# Side-chain changes in a minibinder against a valyl-tRNA synthetase arm domain protein

The target is the valyl-tRNA synthetase tRNA-binding arm domain-containing protein of *Aphanomyces astaci*.

Target sequence: MVYVVWMPLRATANTSERLDAELSRLMKRLAKAEKTKASLDAKVADPLYTTRVPVEIQAQDAERIQDAAVEIATLTDSTTTLCTLKVQLTTKST

Starting binder, the first template: MEESESSSEEREIILNVIRKFKEKIEKRVSAYIKAVKKARKKGGKHPSRAIRTLKRAIKYEARRLRLLEELAEDS

Modelled complex:
Amino acid sequence: MVYVVWMPLRATANTSERLDAELSRLMKRLAKAEKTKASLDAKVADPLYTTRVPVEIQAQDAERIQDAAVEIATLTDSTTTLCTLKVQLTTKST
Amino acid sequence: MEESESSSEEREIILNVIRKFKEKIEKRVSAYIKAVKKARKKGGKHPSRAIRTLKRAIKYEARRLRLLEELAEDS
């Protein structure tokens, strides 16, 4: 039988669980952004890239690389912020 | 009923992080507004890469601020 169990979502442990869930999501998104940027970097590093790829596609690839770099920087900063917060809260809860 | 010192300390820590994060976001929003105004003076119809970059960063930072605010409300 399924019961209404009050999840301790509002306790200190729940805060840690919520931070872990968001960190997991951020880390997955960060990994995707890093993979996307690495793939694009490899594509543009081809010695024949500028010869074989239309100029408009080259411009689109440059935009995608910049967008990925911003996403990586932003997600890294957010991950660091939440990790630091988690440590602070865990240390205070000792 | 009991607001333990641990819960009060938790809220204070989260609020301090929120304050610092709001300051960062405000600086980016100010830069974004300046960039948009400058682009309008030039008559450009397409946002520059710098404008798009600032907008994306603000969006991600706002999502994180919302999470922090929810944690503080629940503390």

All structures and effects on binding described here come from computation, not experiment.

## R56E/E70V

In the binder's second helix, R56 grazes target D67 and V70, while E70 grazes target R18. The design is inferior by the score. It cannot be placed reliably on the target, but both changes remove a charge complementary to a nearby target residue, which may explain the loss.

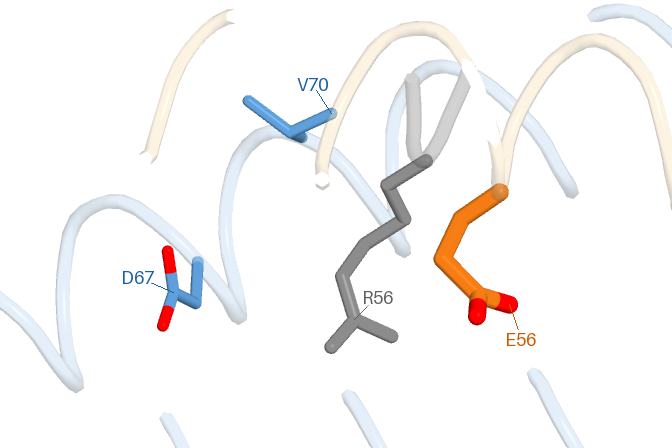
R56E near target D67 and V70, with the old side chain gray, the new one orange and target residues blue. Throughout, dashed lines are the polar contacts of just the one model drawn; the text follows the consensus of the predictions, so the two can differ.

## I13M/A57M/E70I/L71R

I13, in the first helix, rests against target Q88, L89 and K92. In the second, L71 meets target R18 and L19, while A57 and E70 make only marginal contact. Computed binding goes down. The pose is uncertain, though an arginine at 71 could be repelled by target R18.

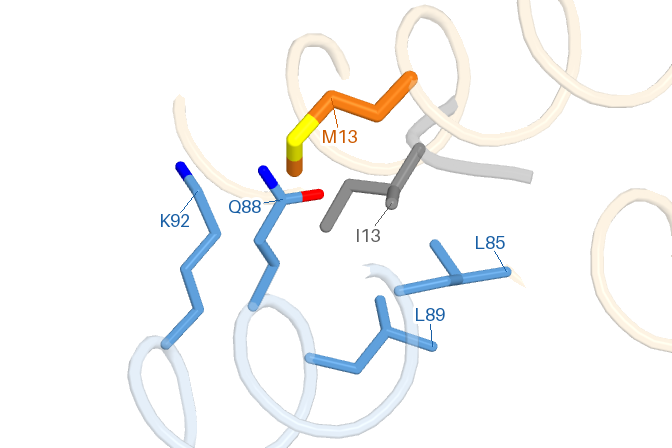
I13M among target L85, Q88, L89 and K92.

## I13L/F21Y/L68Q/E70H

Besides I13 and E70, this design alters F21, which brushes target D77, S78 and T81, and L68, which brushes target L82 and L85. The predicted effect is negative. No dependable complex emerges; polar groups at 21 and 68 may suit the target's leucine-bearing surface poorly.

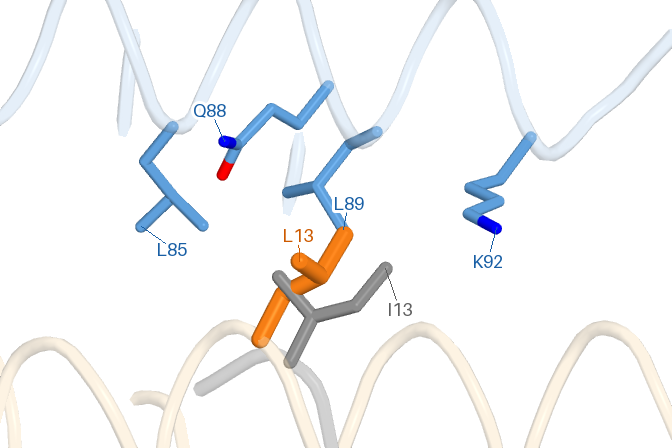
I13L with target L85, Q88, L89 and K92.

## E9D/E61D

Two binder acids are shortened: E9, just within reach of target K92, and E61, close to the like-charged target D77. Computed binding is about level, and the template stays. D9 contacts target K92 and binder R28 pairs with target D77, but D61 preserves the apparent repulsion.

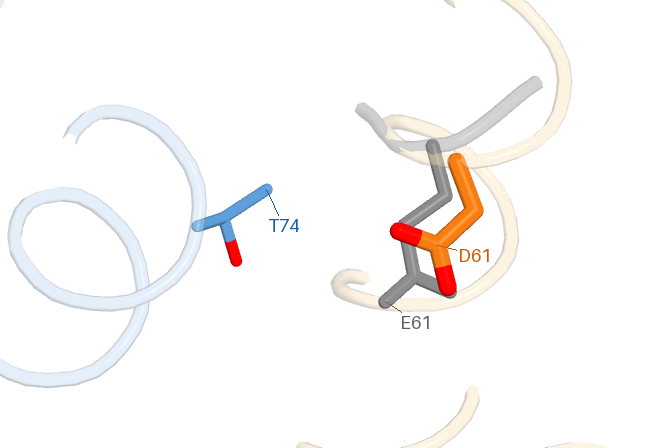
E61D beside target T74.

## E2N/K24W

Binder E2 lies in a loop without lasting target contact, while K24, in the first helix, forms a salt bridge with target D77. The calculation favors this design, which becomes the template. W24 lies against target D77 and S78, and binder F21 settles against target S78 and L82. Binder E61 no longer crowds target D77, although E10 loses its hydrogen bond to target T15. Broader packing around the indole plausibly outweighs the lost bridge, but N2 may also contribute.

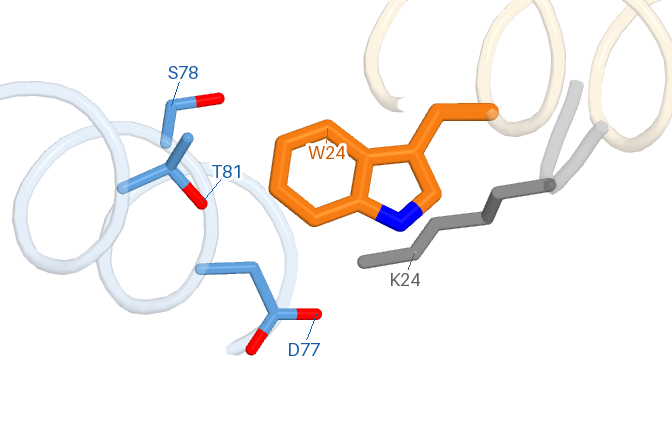
K24W with target D77, S78 and T81.

## A50E/R56Y/R64K/E70R

In this template's second helix, A50 is away from the target and R56 is near target R29. R64 bridges to target E22 and touches L26, also near R29, and E70 bridges to target R18. A large predicted loss follows. The binding mode is unresolved, but turning R18's acidic partner into another arginine is a likely liability.

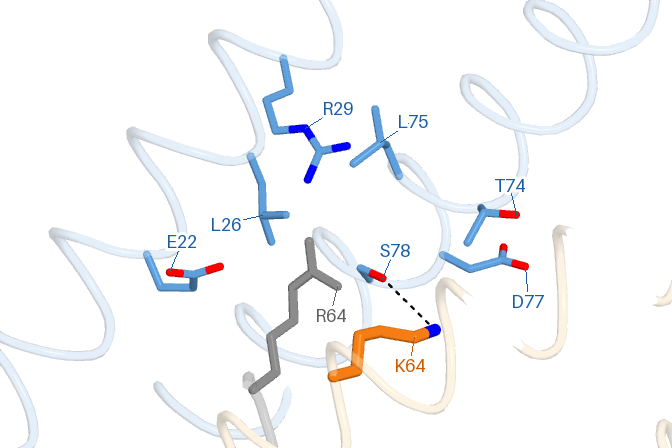
R64K amid target E22, L26, R29 and S78.

## V17I/R64H/L67I/L68F

Binder V17 contacts target T81 and L85, R64 pairs with target E22, L67 lies along target R18 and E22, and L68 skims target L82 and L85. Computed binding falls sharply. With no trustworthy pose, one can only suspect that added bulk at 17 and 68 crowds the surface around target L85.

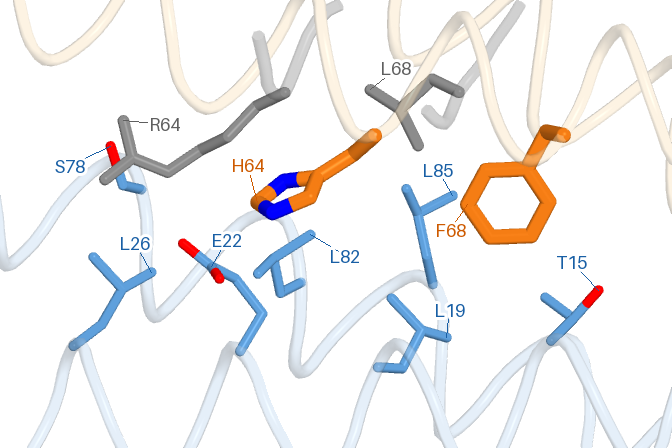
R64H and L68F facing target E22, L26, L82 and L85.

## K20E/Y60E/L71N/D74S

Binder K20 grazes target T81, Y60 leans on target R29, L71 covers target T15, R18 and L19, and D74 bridges to R18. The calculation strongly disfavors the design. Its placement is doubtful, but it gives up two large hydrophobic side chains and a salt bridge, any of which could matter.

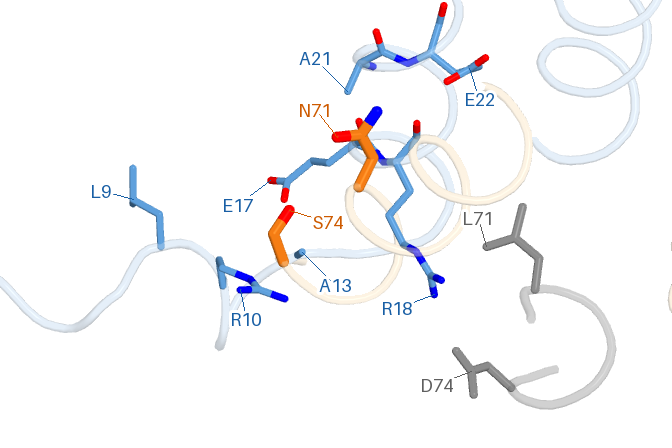
L71N and D74S near target E17, R18, A21 and E22, with the variant laid onto the earlier design's pose.

## R49G

Binder R49, in the second helix, presses against the target's own R64, a like charge. The predicted effect is neutral, and the change is not kept. Glycine makes no stable contact, so either the arginine contributes little or relief of repulsion offsets the lost packing.

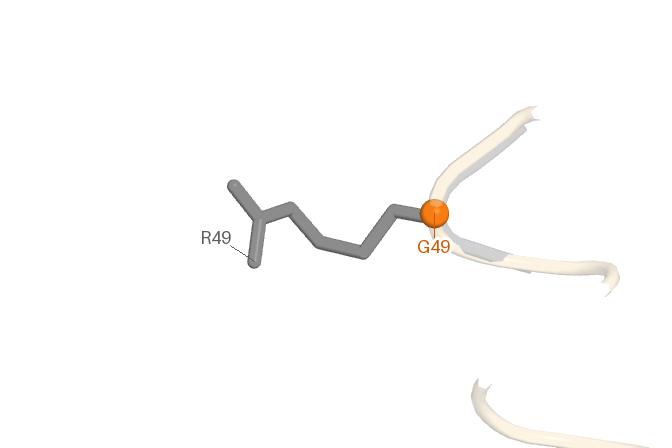
R49G, with the old binder laid onto the new pose and no target residue close enough to draw.

## K20I/E73A

K20 only skirts target T81, and E73, late in the binder's second helix, has no persistent partner. The design is superior by the score and becomes the template. Neither new side chain holds a target contact, although binder E10 gains a hydrogen bond to target S93. The contacts offer little explanation.

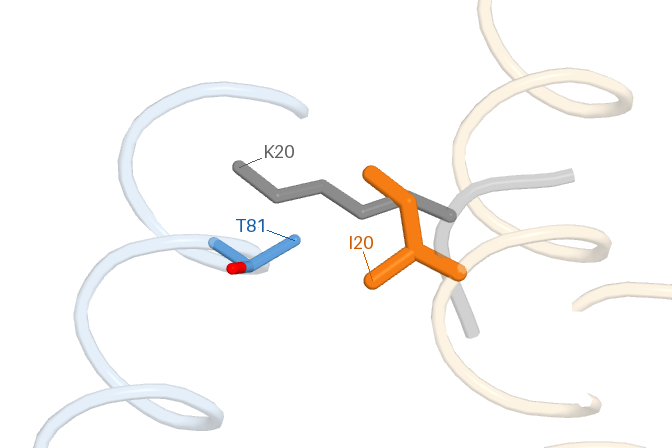
K20I near target T81.

## S6A/I13L/E70Q/L71G

Binder S6 is a loop residue clear of the target. I13 meets target Q88, L89 and K92, E70 pairs with target R18, and L71 spans target T15, R18 and L19. The predicted effect is strongly negative. The complex is poorly defined; glycine would remove the leucine's packing and loosen the helix, while glutamine cannot form the salt bridge.

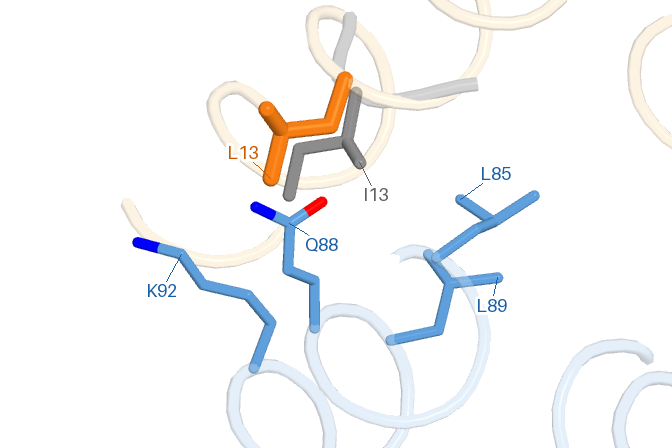
I13L by target L85, Q88, L89 and K92, with the variant laid onto the earlier design's pose.

## E10K

E10, early in the binder's first helix, touches target T12 and L89 and hydrogen-bonds to target S93. Computed binding goes up, and lysine is carried forward. K10 retains contact with target L89, and binder R28 reaches target T74. The gain belongs to this single change, but these contacts do not readily account for it.

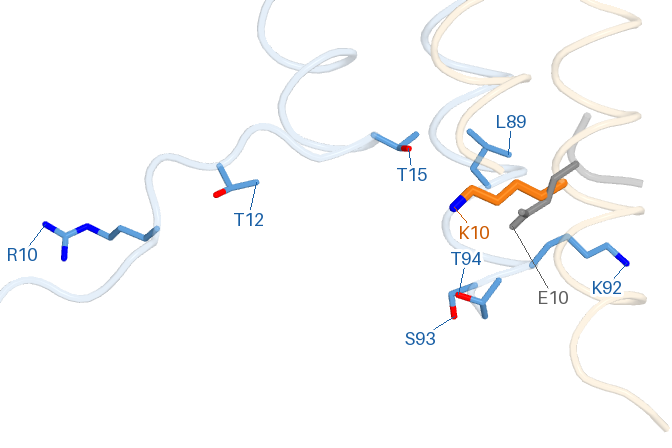
E10K with target T12, L89, K92 and S93.

## V17T/R49A/A57S/R64I

Binder V17 touches target T81 and L85, R49 touches target R64, and A57 has no steady partner. Binder R64 bridges to target E22 while lying beside L26 and the like-charged R29. The result is a large predicted gain and a new template.

I64 fits against target E22, L26 and L82, and T17 keeps the contact with L85. A49 and S57 lightly touch target D67 and T74, respectively. Binder R56 now pairs with target E71, while Y60 hydrogen-bonds to target R29 and reaches L75. A branched hydrocarbon probably suits the two target leucines better than a charge next to R29, though no variant isolates I64.

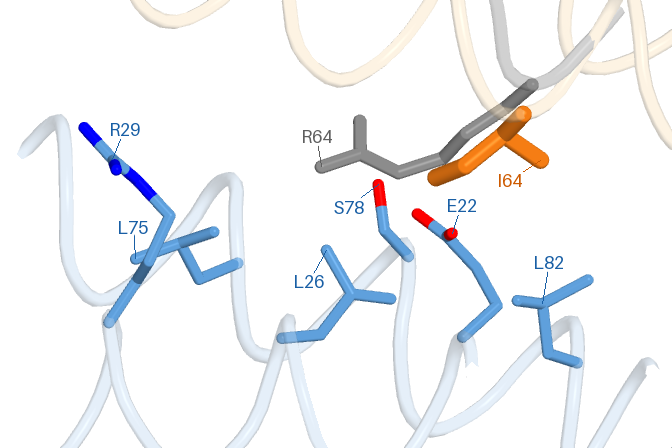
R64I among target E22, L26, R29 and L82.

## I13Q/W24Y/R56F/I64M

Here binder I13 contacts target Q88 and K92, W24 contacts target D77 and T81, R56 bridges to target E71, and I64 sits by target L26 and L82. The design is far inferior by the score. No convincing pose results; losing a salt bridge while reshaping three packing residues may be too disruptive.

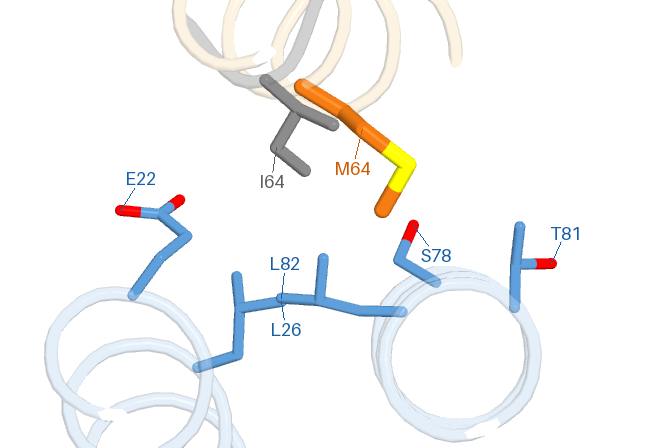
I64M with target E22, L26 and L82.

## E5P/T53S/R56K/Y60I

Binder E5 is in the opening loop, without a regular partner. T53 touches target E71, R56 bridges to it, and Y60 contacts target L75 and hydrogen-bonds to R29. The predicted effect is positive, and all four changes enter the template.

P5 lies against target L89, T90 and T91. S53 hydrogen-bonds to target D67, K56 bridges to both D67 and E71, and I60 contacts target R29, T74 and L75. Binder S57 gains a hydrogen bond to target T74, and I20 reaches target T81 as W24 leaves it. The gain may reflect both the anchored loop and better pairing with the target's acids.

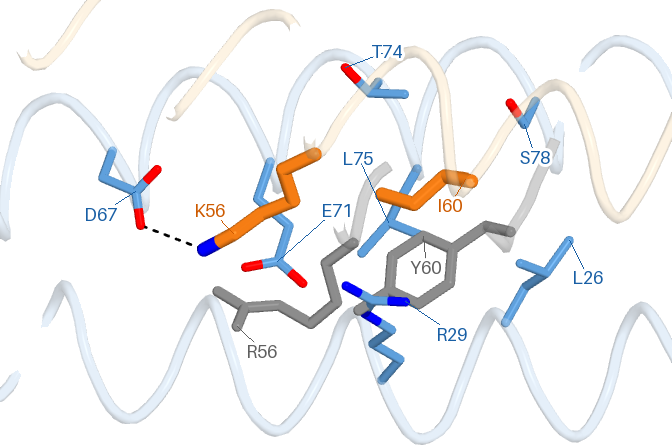
Y60I and R56K with target R29, D67, E71, T74 and L75.

## I13R/I14L/W24F/R28Q

Along the binder's first helix, I13 and I14 share target L89, W24 rests by target D77, and R28 grazes target T74. Computed binding drops steeply. The model cannot settle on a pose, but a charged residue beside target L89 and a smaller ring at 24 could both weaken packing.

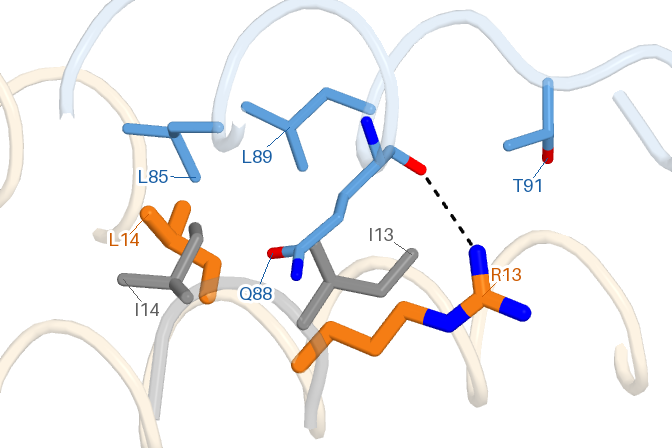
I13R and I14L near target L85, Q88, L89 and T91.

## E3Q/I60F

Binder loop residue E3 forms a salt bridge with target K92, and I60 nestles against target R29, T74 and L75. The calculation disfavors the pair, so the template stands. Q3 loses the bridge. F60 additionally reaches target L26, but binder S53 loses its hydrogen bond to target D67 and K56 its bridge to target E71. The ring may displace the helix, although the lost loop charge could equally be responsible.

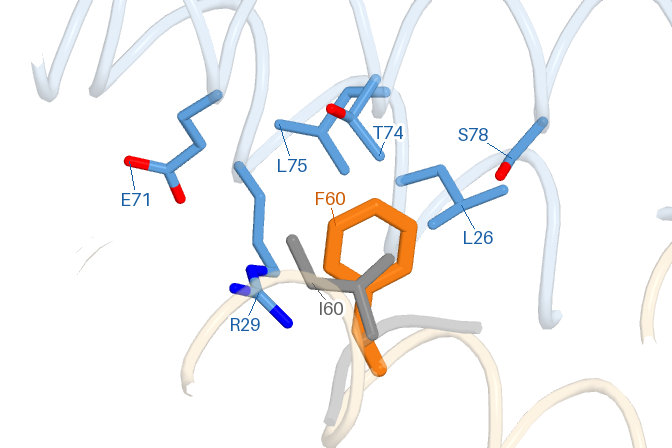
I60F among target L26, R29, E71, T74 and L75.

## What the predictions favor

The best design combines E2N/K24W, K20I/E73A, E10K, V17T/R49A/A57S/R64I and E5P/T53S/R56K/Y60I. It is far superior to the start by the score, and its interface is modelled with confidence.

Final binder: MNESPSSSEKREIILNTIRIFKEWIEKRVSAYIKAVKKARKKGGKHPSAAIRSLKKSIKIEARILRLLEELAADS

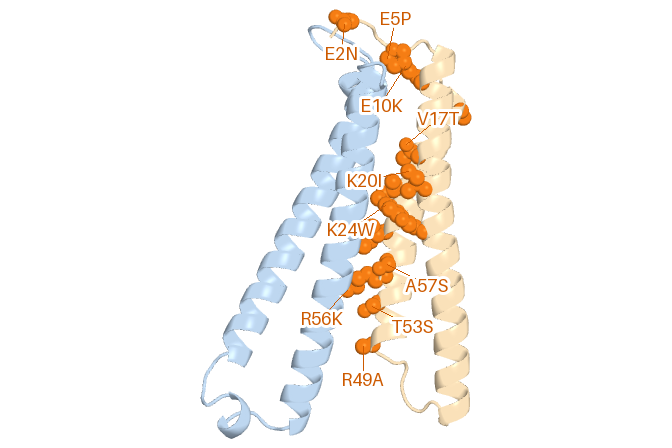
The final complex, with the target pale blue, the binder pale orange and side chains that differ from the start as orange spheres.

The predictions favor a hydrophobic center: binder isoleucines at 60 and 64 against target L26, L75 and L82, with F21 and W24 along target D77 to L82. Binder I13, I14, T17, K10 and P5 cover the target from L85 to T91, while L67 and L71 cover the region around target R18.

Around this center, the favored side chains are complementary in charge or hydrogen bonding. Binder R52, K56 and R63 meet target E63, D67, E71 and E22, and binder serines at 53 and 57 bond to target D67 and T74. Acids at binder 70 and 74 meet target R18, and those at 3 and 9 meet target K92.

The calculations caution against replacing binder I13, E70 or L71, shrinking W24, or putting an acid or aromatic ring at 56. Every such design brings a predicted loss, although each carries other changes, so these warnings remain inferences.